Researcher: A tryptophan, the only one in the target sequence, sits in a loop at this site on the OBG-type G domain of the GTPase Obg from Leptospira borgpetersenii serovar Hardjo-bovis.

The target sequence is: ADVGIVGLPNAGKSTLISKITDAHPKIAGYAFTTLSPNLGVVKRRGDIFRFTIADIPGIIEGASMGIGLGLSFLRHIERVKGILYLFDASSLDIEEDLKMLRNELFTYNPELLNRPYLIVLNKIDIWDDPEFTKDIISKIIHLGKVIAISADKETNLEKLLEAMDEAFF

The starting minibinder, 63 residues long, is: MSPAKLRIARKVLEIIVRFFRKTGKEERSIKDAKKLARIHGLTESEIEEVAEELRRRIAEIKQ

Predicted structure:
């Protein structure tokens, strides 16, 4: 995978993967394989540039449950160019959640903590008042670059794609 | 209320009191506190307890 997504359960990882590929309807019928609903291909710039995006914990768990982990799996993890840390806008403590996610990632491969990353605040559509979302962002902006989205409502997905292009490629 | 739910309630109050201090939006703050508490599994009676405590804190801030 070129981009890894890391997030707590219900942060919206699979929804985001699905919507990013659905955001380009002119791209010919690319379908995910049934092996991993947590893996997708994103096509940019008129199909001149492609990258893969995957839910890292989901891929690791799937491989260990019935496939076995080999050196090829480790090589795929080492090819990750950037990390999206995905958070629910209803989280009670995003900074603590980030610490938990980074510790989990460290357990799998400490070098992933050295990759460029973005903080993605998902599900901003649940808050009516944009000042509430701004307050959430203000509390976490010191942790890194923040992109606020709603994967379900497809809010700011193009901005997220642009941020990934800039930060990871 | 269980210890785990008390921790949730405390965090909800901290988040919303900060929002209220910045914006002064009392009714919005109460609405958002209830929504946040419900998302995190508090029962309706527990949500009303959180709302009542928030009202008390807002009243203290306004003085």
């Amino acid at each position: 995978a070129d981009v890894g997504i890391v997030g707590l359960p219900n942060a919206g990882k699979s929804t985001l993967i699905s919507k990013i590929t659905d955001a380009h309807p002119k791209i010919a019928g690319y379908a995910f394989t049934t092996l991993s609903p947590n893996l997708g291909v994103v096509k940019r710039r008129g199909d001149i540039f492609r990258f893969t995006i995957a839910d890292i914990p989901g891929i690791i768990e799937g491989a260990s449950m019935g496939i076995g982990l080999g050196l090829s799996f480790l090589r795929h993890i080492e090819r990750v160019k950037g990390i999206l840390y995905l958070f629910d806008a209803s989280s009670l403590d995003i900074e603590e959640d980030l610490k938990m996610l980074r510790n989990e990632l460290f357990t799998y491969n400490p070098e992933l903590l050295n990759r460029p990353y973005l903080i993605v605040l998902n599900k901003i559509d649940i808050w009516d008042d944009p000042e509430f979302t701004k307050d959430i962002i203000s509390k976490i902006i010191h942790l890194g670059k923040v992109i606020a989205i709603s994967a379900d409502k497809e809010t700011n997905l193009e901005k997220l794609l642009e941020a990934m292009d800039e930060a990871f490629f | 209320m269980s210890p785990a739910k008390l921790r949730i309630a405390r965090k909800v109050l901290e988040i919303i009191v900060r929002f209220f201090r910045k914006t002064g939006k009392e009714e919005r703050s109460i609405k958002d506190a209830k929504k946040l508490a419900r998302i995190h599994g508090l029962t309706e009676s527990e949500i009303e307890e959180v709302a009542e405590e928030l009202r008390r804190r807002i009243a203290e801030i306004k003085q």

How do they meet?

Modeller: All the structures and binding changes here come from computation, with nothing measured in a lab. That tryptophan, W127, forms a hydrophobic surface with the target's L92 and F132, bordered by the acidic D128, D129, E131 and D135. The binder lays its first two helices across this surface, with lysines and arginines reaching toward the acids.

Researcher: The starting design is the current lead. What does H40Y, in the binder's second helix, do?

Modeller: It is predicted to impair binding. H40 hydrogen-bonds to the backbone of target S90 and rests against L92. Tyrosine touches both residues and bonds to both backbones, and binder K11 pairs with target D93. However, binder R18 loses its salt bridge to target D135, which may offset those gains.

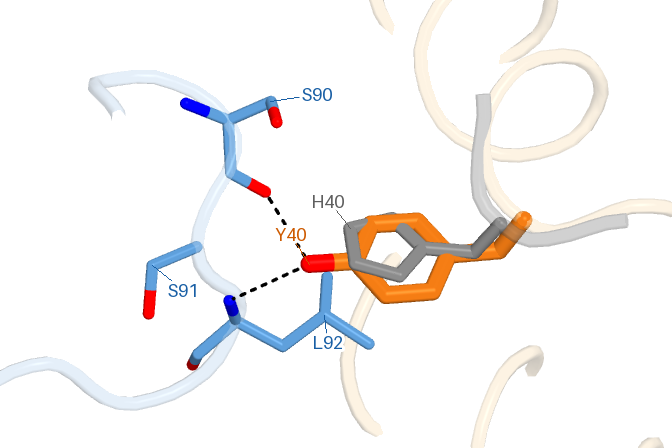
H40Y beside target S90, S91 and L92, with the old side chain gray, the new one orange and target residues blue. These views use one predicted model apiece and draw its polar contacts as dashes; the text goes by what most predictions agree on, which may be fewer bonds.

Researcher: What about T43N, in a binder loop?

Modeller: That change is expected to hurt. Neither threonine nor asparagine keeps a lasting contact with the target. Elsewhere, binder D32 comes near the like-charged target D128, but favorable contacts also appear, so the cause is unclear.

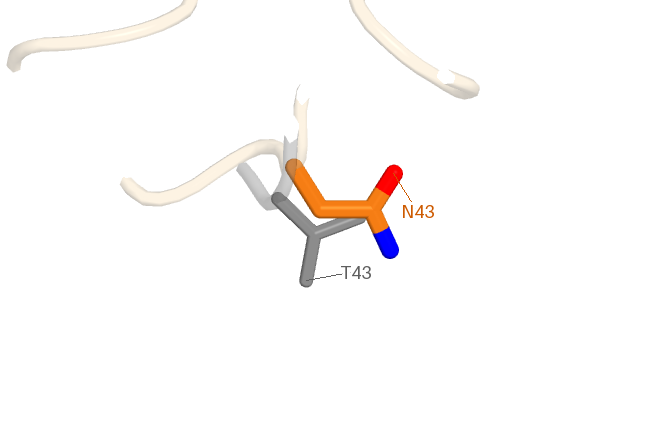
T43N, with no target residue near enough to draw.

Researcher: And K22E, in the first helix?

Modeller: This version is predicted to bind worse. K22 forms a salt bridge with target D135 and a hydrogen bond with S138, whereas glutamate only grazes D135. An acid probably suits this acidic patch poorly, even though binder K25 picks up a salt bridge to target E131.

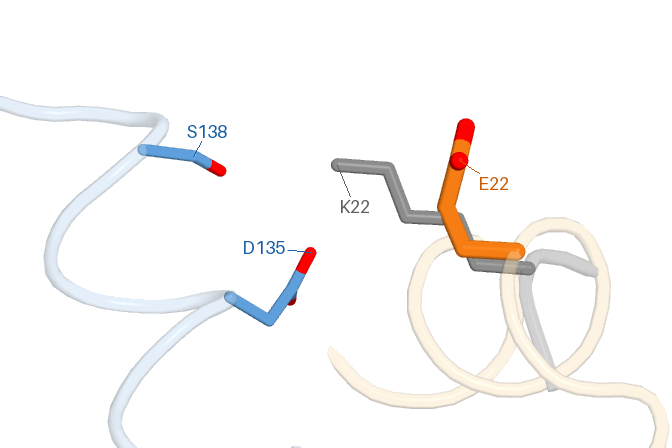
K22E with target D135 and S138.

Researcher: How does F19Q, a turn earlier in that helix, fare?

Modeller: It is predicted to be harmful. The binder's ring lies against target E131 and F132, and glutamine keeps only F132. Among other shifts, binder K22 loses its bond to target S138. A flexible polar side chain likely covers this surface less well than an aromatic one.

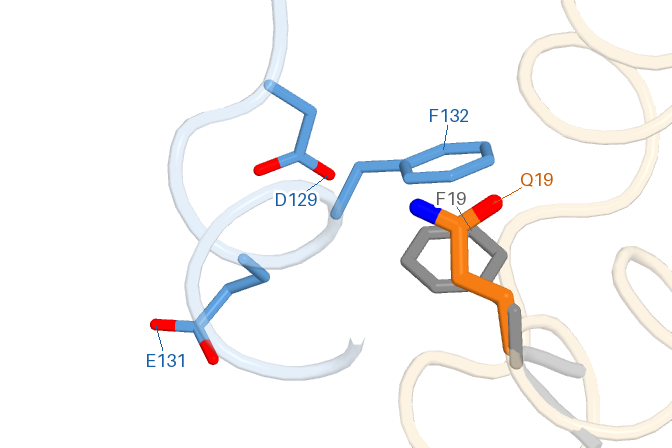
F19Q with target D129, E131 and F132.

Researcher: The next step is K25R, in the loop between those helices.

Modeller: The prediction is that it is harmless, with no real gain, so the current lead stays. Either side chain forms a salt bridge with target D129, which suggests either positive group serves. Elsewhere, binder K11 gains a polar contact while K22 and R28 lose some.

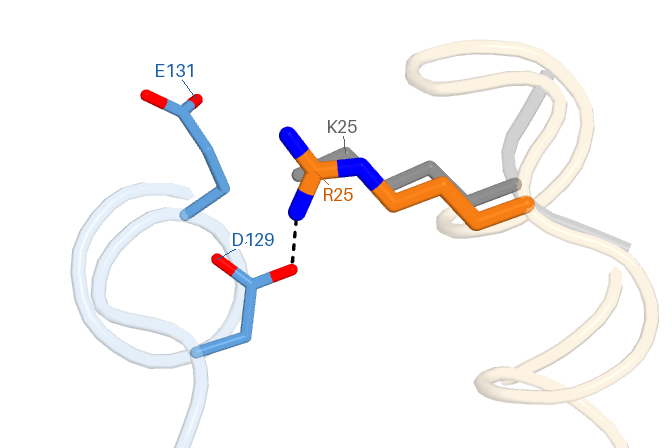
K25R with target D129 and E131.

Researcher: What happens with I15R, in the first helix?

Modeller: Predicted binding gets worse. I15 nestles against target L92 and F132. Arginine keeps F132, reaches I136 and hydrogen-bonds to the S91 backbone, but gives up L92, as does binder I8. A charged group may be a poor substitute for a compact hydrophobic one here, despite the new bond.

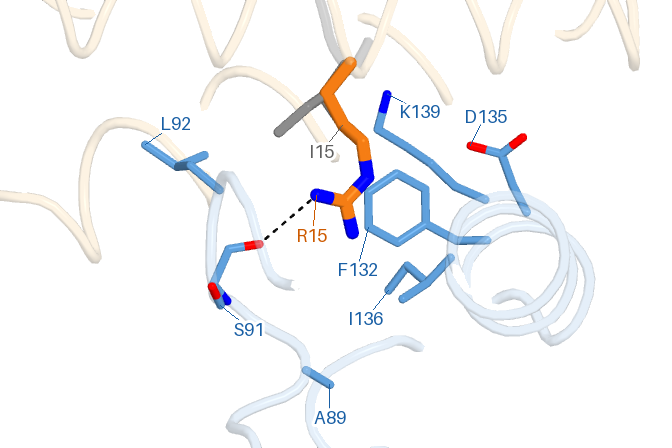
I15R among target residues including S91, L92, F132 and I136.

Researcher: And D32L, in the second helix?

Modeller: Binding is expected to stay about the same, and the change is not kept. Leucine leans on target W127 just as aspartate does. Among the rearrangements, binder I15 trades target L92 and F132 for W127. Simply replacing the acid with a hydrophobic group seems to offer little.

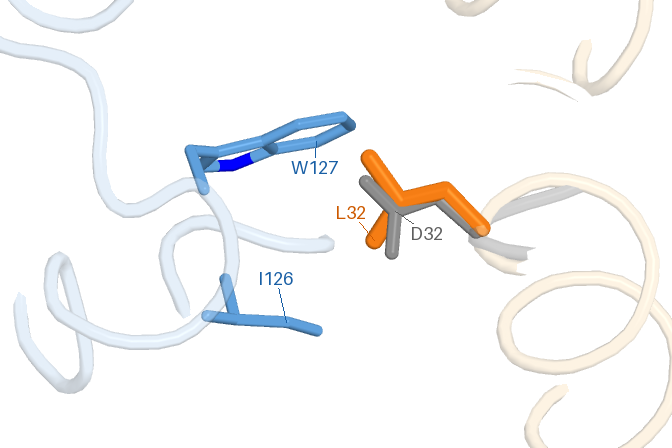
D32L with target I126 and W127, the old binder overlaid on the new pose.

Researcher: What does K22H do?

Modeller: It is expected to hurt. Histidine touches target F132 and D135 but lacks lysine's salt bridge and hydrogen bond. The binder also shifts, with I8 and I15 losing their hydrophobic contacts as K11 pairs with target D93 and E96. Histidine, shorter and mostly neutral, probably cannot hold the acidic patch as lysine does.

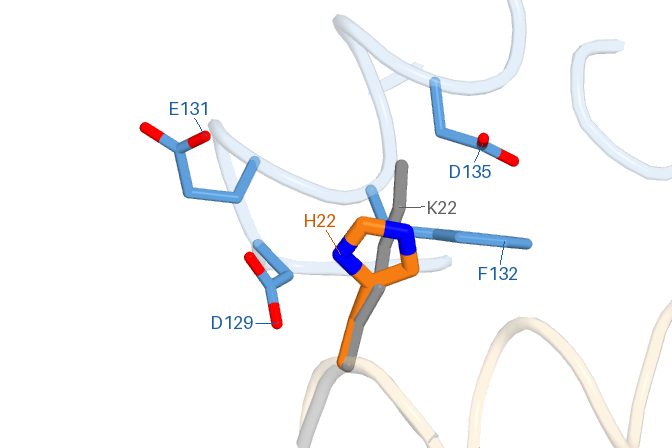
K22H with target D129, E131, F132 and D135, the old binder overlaid on the new pose.

Researcher: What does K22R do?

Modeller: It is predicted to improve binding, and this design becomes the current lead. Arginine gives up the bond to target S138 but keeps the D135 salt bridge, adds another to E131 and hydrogen-bonds to the E131 backbone. Its broad, positive tip can span neighboring acids, which plausibly sets it apart from lysine, histidine and glutamate.

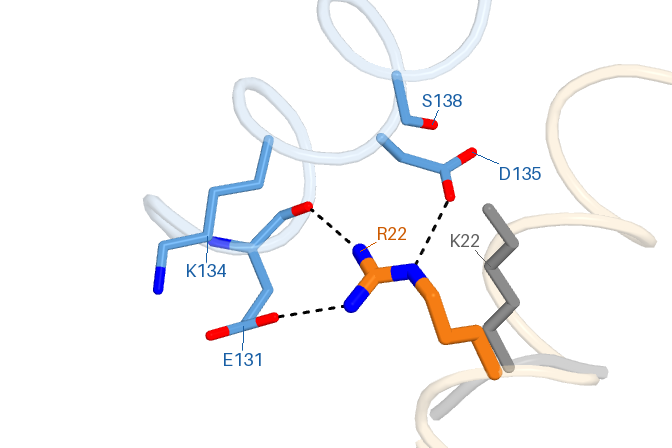
K22R with target E131, K134, D135 and S138.

Researcher: With R22 in place, how about F19Y?

Modeller: That is expected to help, and it is carried forward. Tyrosine preserves the ring's contacts with target E131 and F132, and also touches and hydrogen-bonds to D129. Taken with the glutamine result, this suggests that a polar group pays off here when the ring is retained.

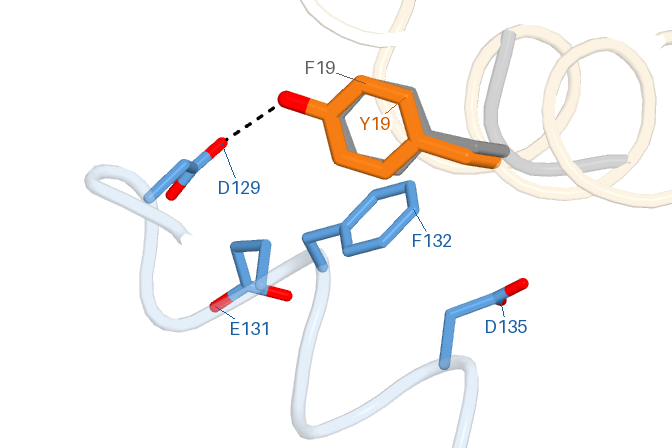
F19Y with target D129, E131, F132 and D135.

Researcher: The next step is I16Y, in the first helix.

Modeller: It is predicted to bind far worse than the current lead. Both side chains contact target F132, but like charges now draw together: binder R18 with target K139, and binder D32 with target D128. The larger ring may crowd a snug spot, though the contacts hardly explain so large a loss.

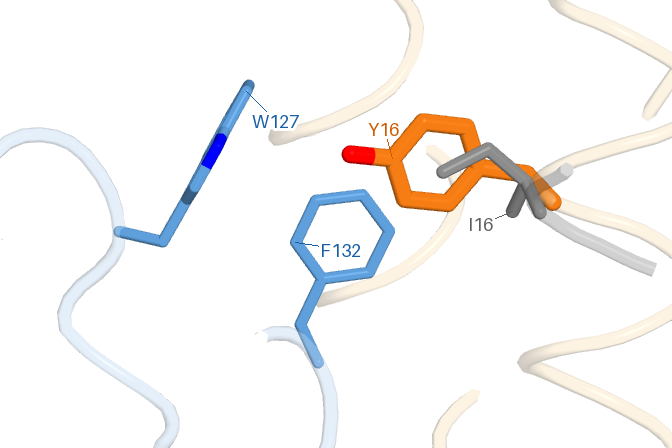
I16Y with target W127 and F132.

Researcher: And I16A?

Modeller: This too is predicted to impair binding greatly. Alanine loses isoleucine's hold on target F132. Binder R18 also loses a hydrogen bond to target S138, and binder R18 and R22 end up near target lysines. With both a larger and a smaller residue faring badly, isoleucine's size and shape appear to matter.

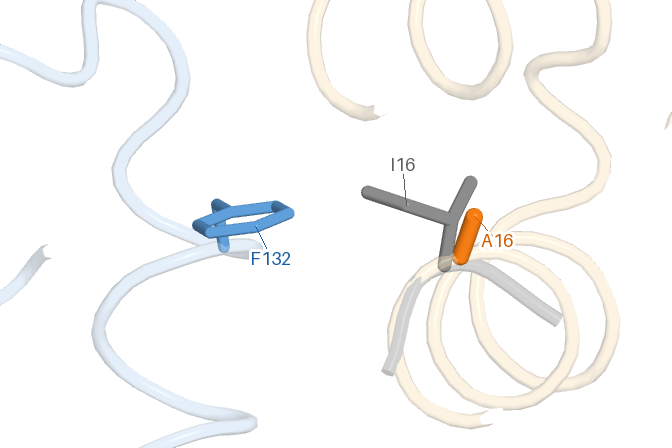
I16A with target F132.

Researcher: What comes of D32H?

Modeller: The change is predicted to be helpful and joins R22 and Y19 in the current lead. Histidine keeps the contact with target W127, extends to D129 and F132, and hydrogen-bonds to D129, while binder K25 loses its salt bridge there. Since leucine also removes the charge without benefit, the gain likely comes from a ring that can both pack and hydrogen-bond.

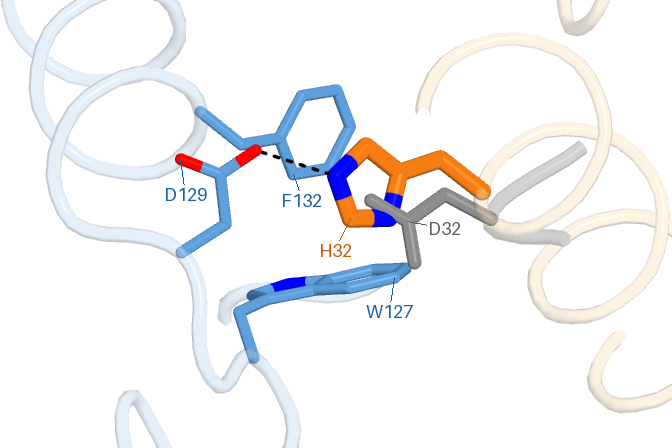
D32H with target W127, D129 and F132.

Researcher: How about I39Y, further along the second helix?

Modeller: It is expected to hurt, so isoleucine stays. I39 sits against target S90, and tyrosine keeps that contact while adding I126. Nothing in these contacts accounts for the decline.

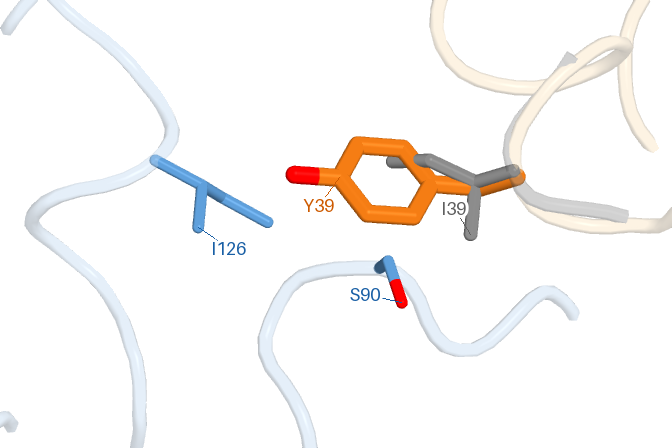
I39Y with target S90 and I126.

Researcher: Which design comes out best overall?

Modeller: The one carrying K22R, F19Y and D32H. It is predicted to bind far better than the start, and its interface is modelled with confidence.

Its sequence is: MSPAKLRIARKVLEIIVRYFRRTGKEERSIKHAKKLARIHGLTESEIEEVAEELRRRIAEIKQ

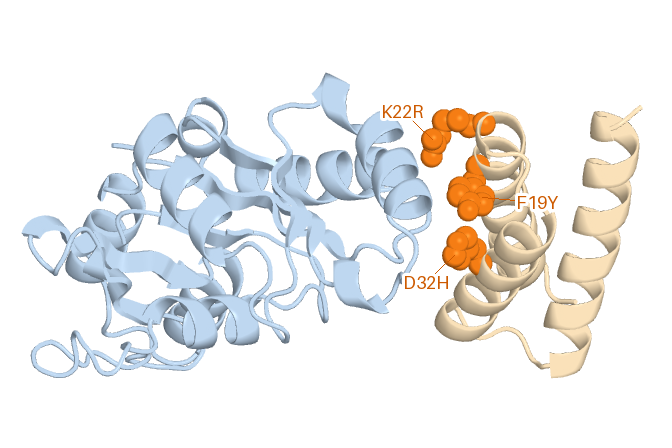
The final complex, with the target pale blue, the binder pale orange and the side chains changed by F19Y, K22R and D32H as orange spheres.

Researcher: So what does this target want from a binder?

Modeller: The predictions favor a hydrophobic center, with binder I8, I15, I16 and L36 covering target L92, F132 and W127. Of the positions varied, 16 is the most sensitive, preferring isoleucine to either tyrosine or alanine. At the acidic border, they favor arginine at binder position 22 to reach target E131 and D135, and rings that can hydrogen-bond, binder Y19 and H32, to engage target D129 while lying against F132. In the second helix, binder K35 and H40 bond to the target's backbone, and binder I39 rests on target S90.

They disfavor glutamate or histidine at binder position 22, arginine at 15, glutamine in place of the ring at 19, tyrosine at 39 or 40 and, for unclear reasons, asparagine at 43. Extra contacts alone are no guarantee: the predicted gains come from side chains that preserve the hydrophobic packing while adding polar bonds to the target's acids.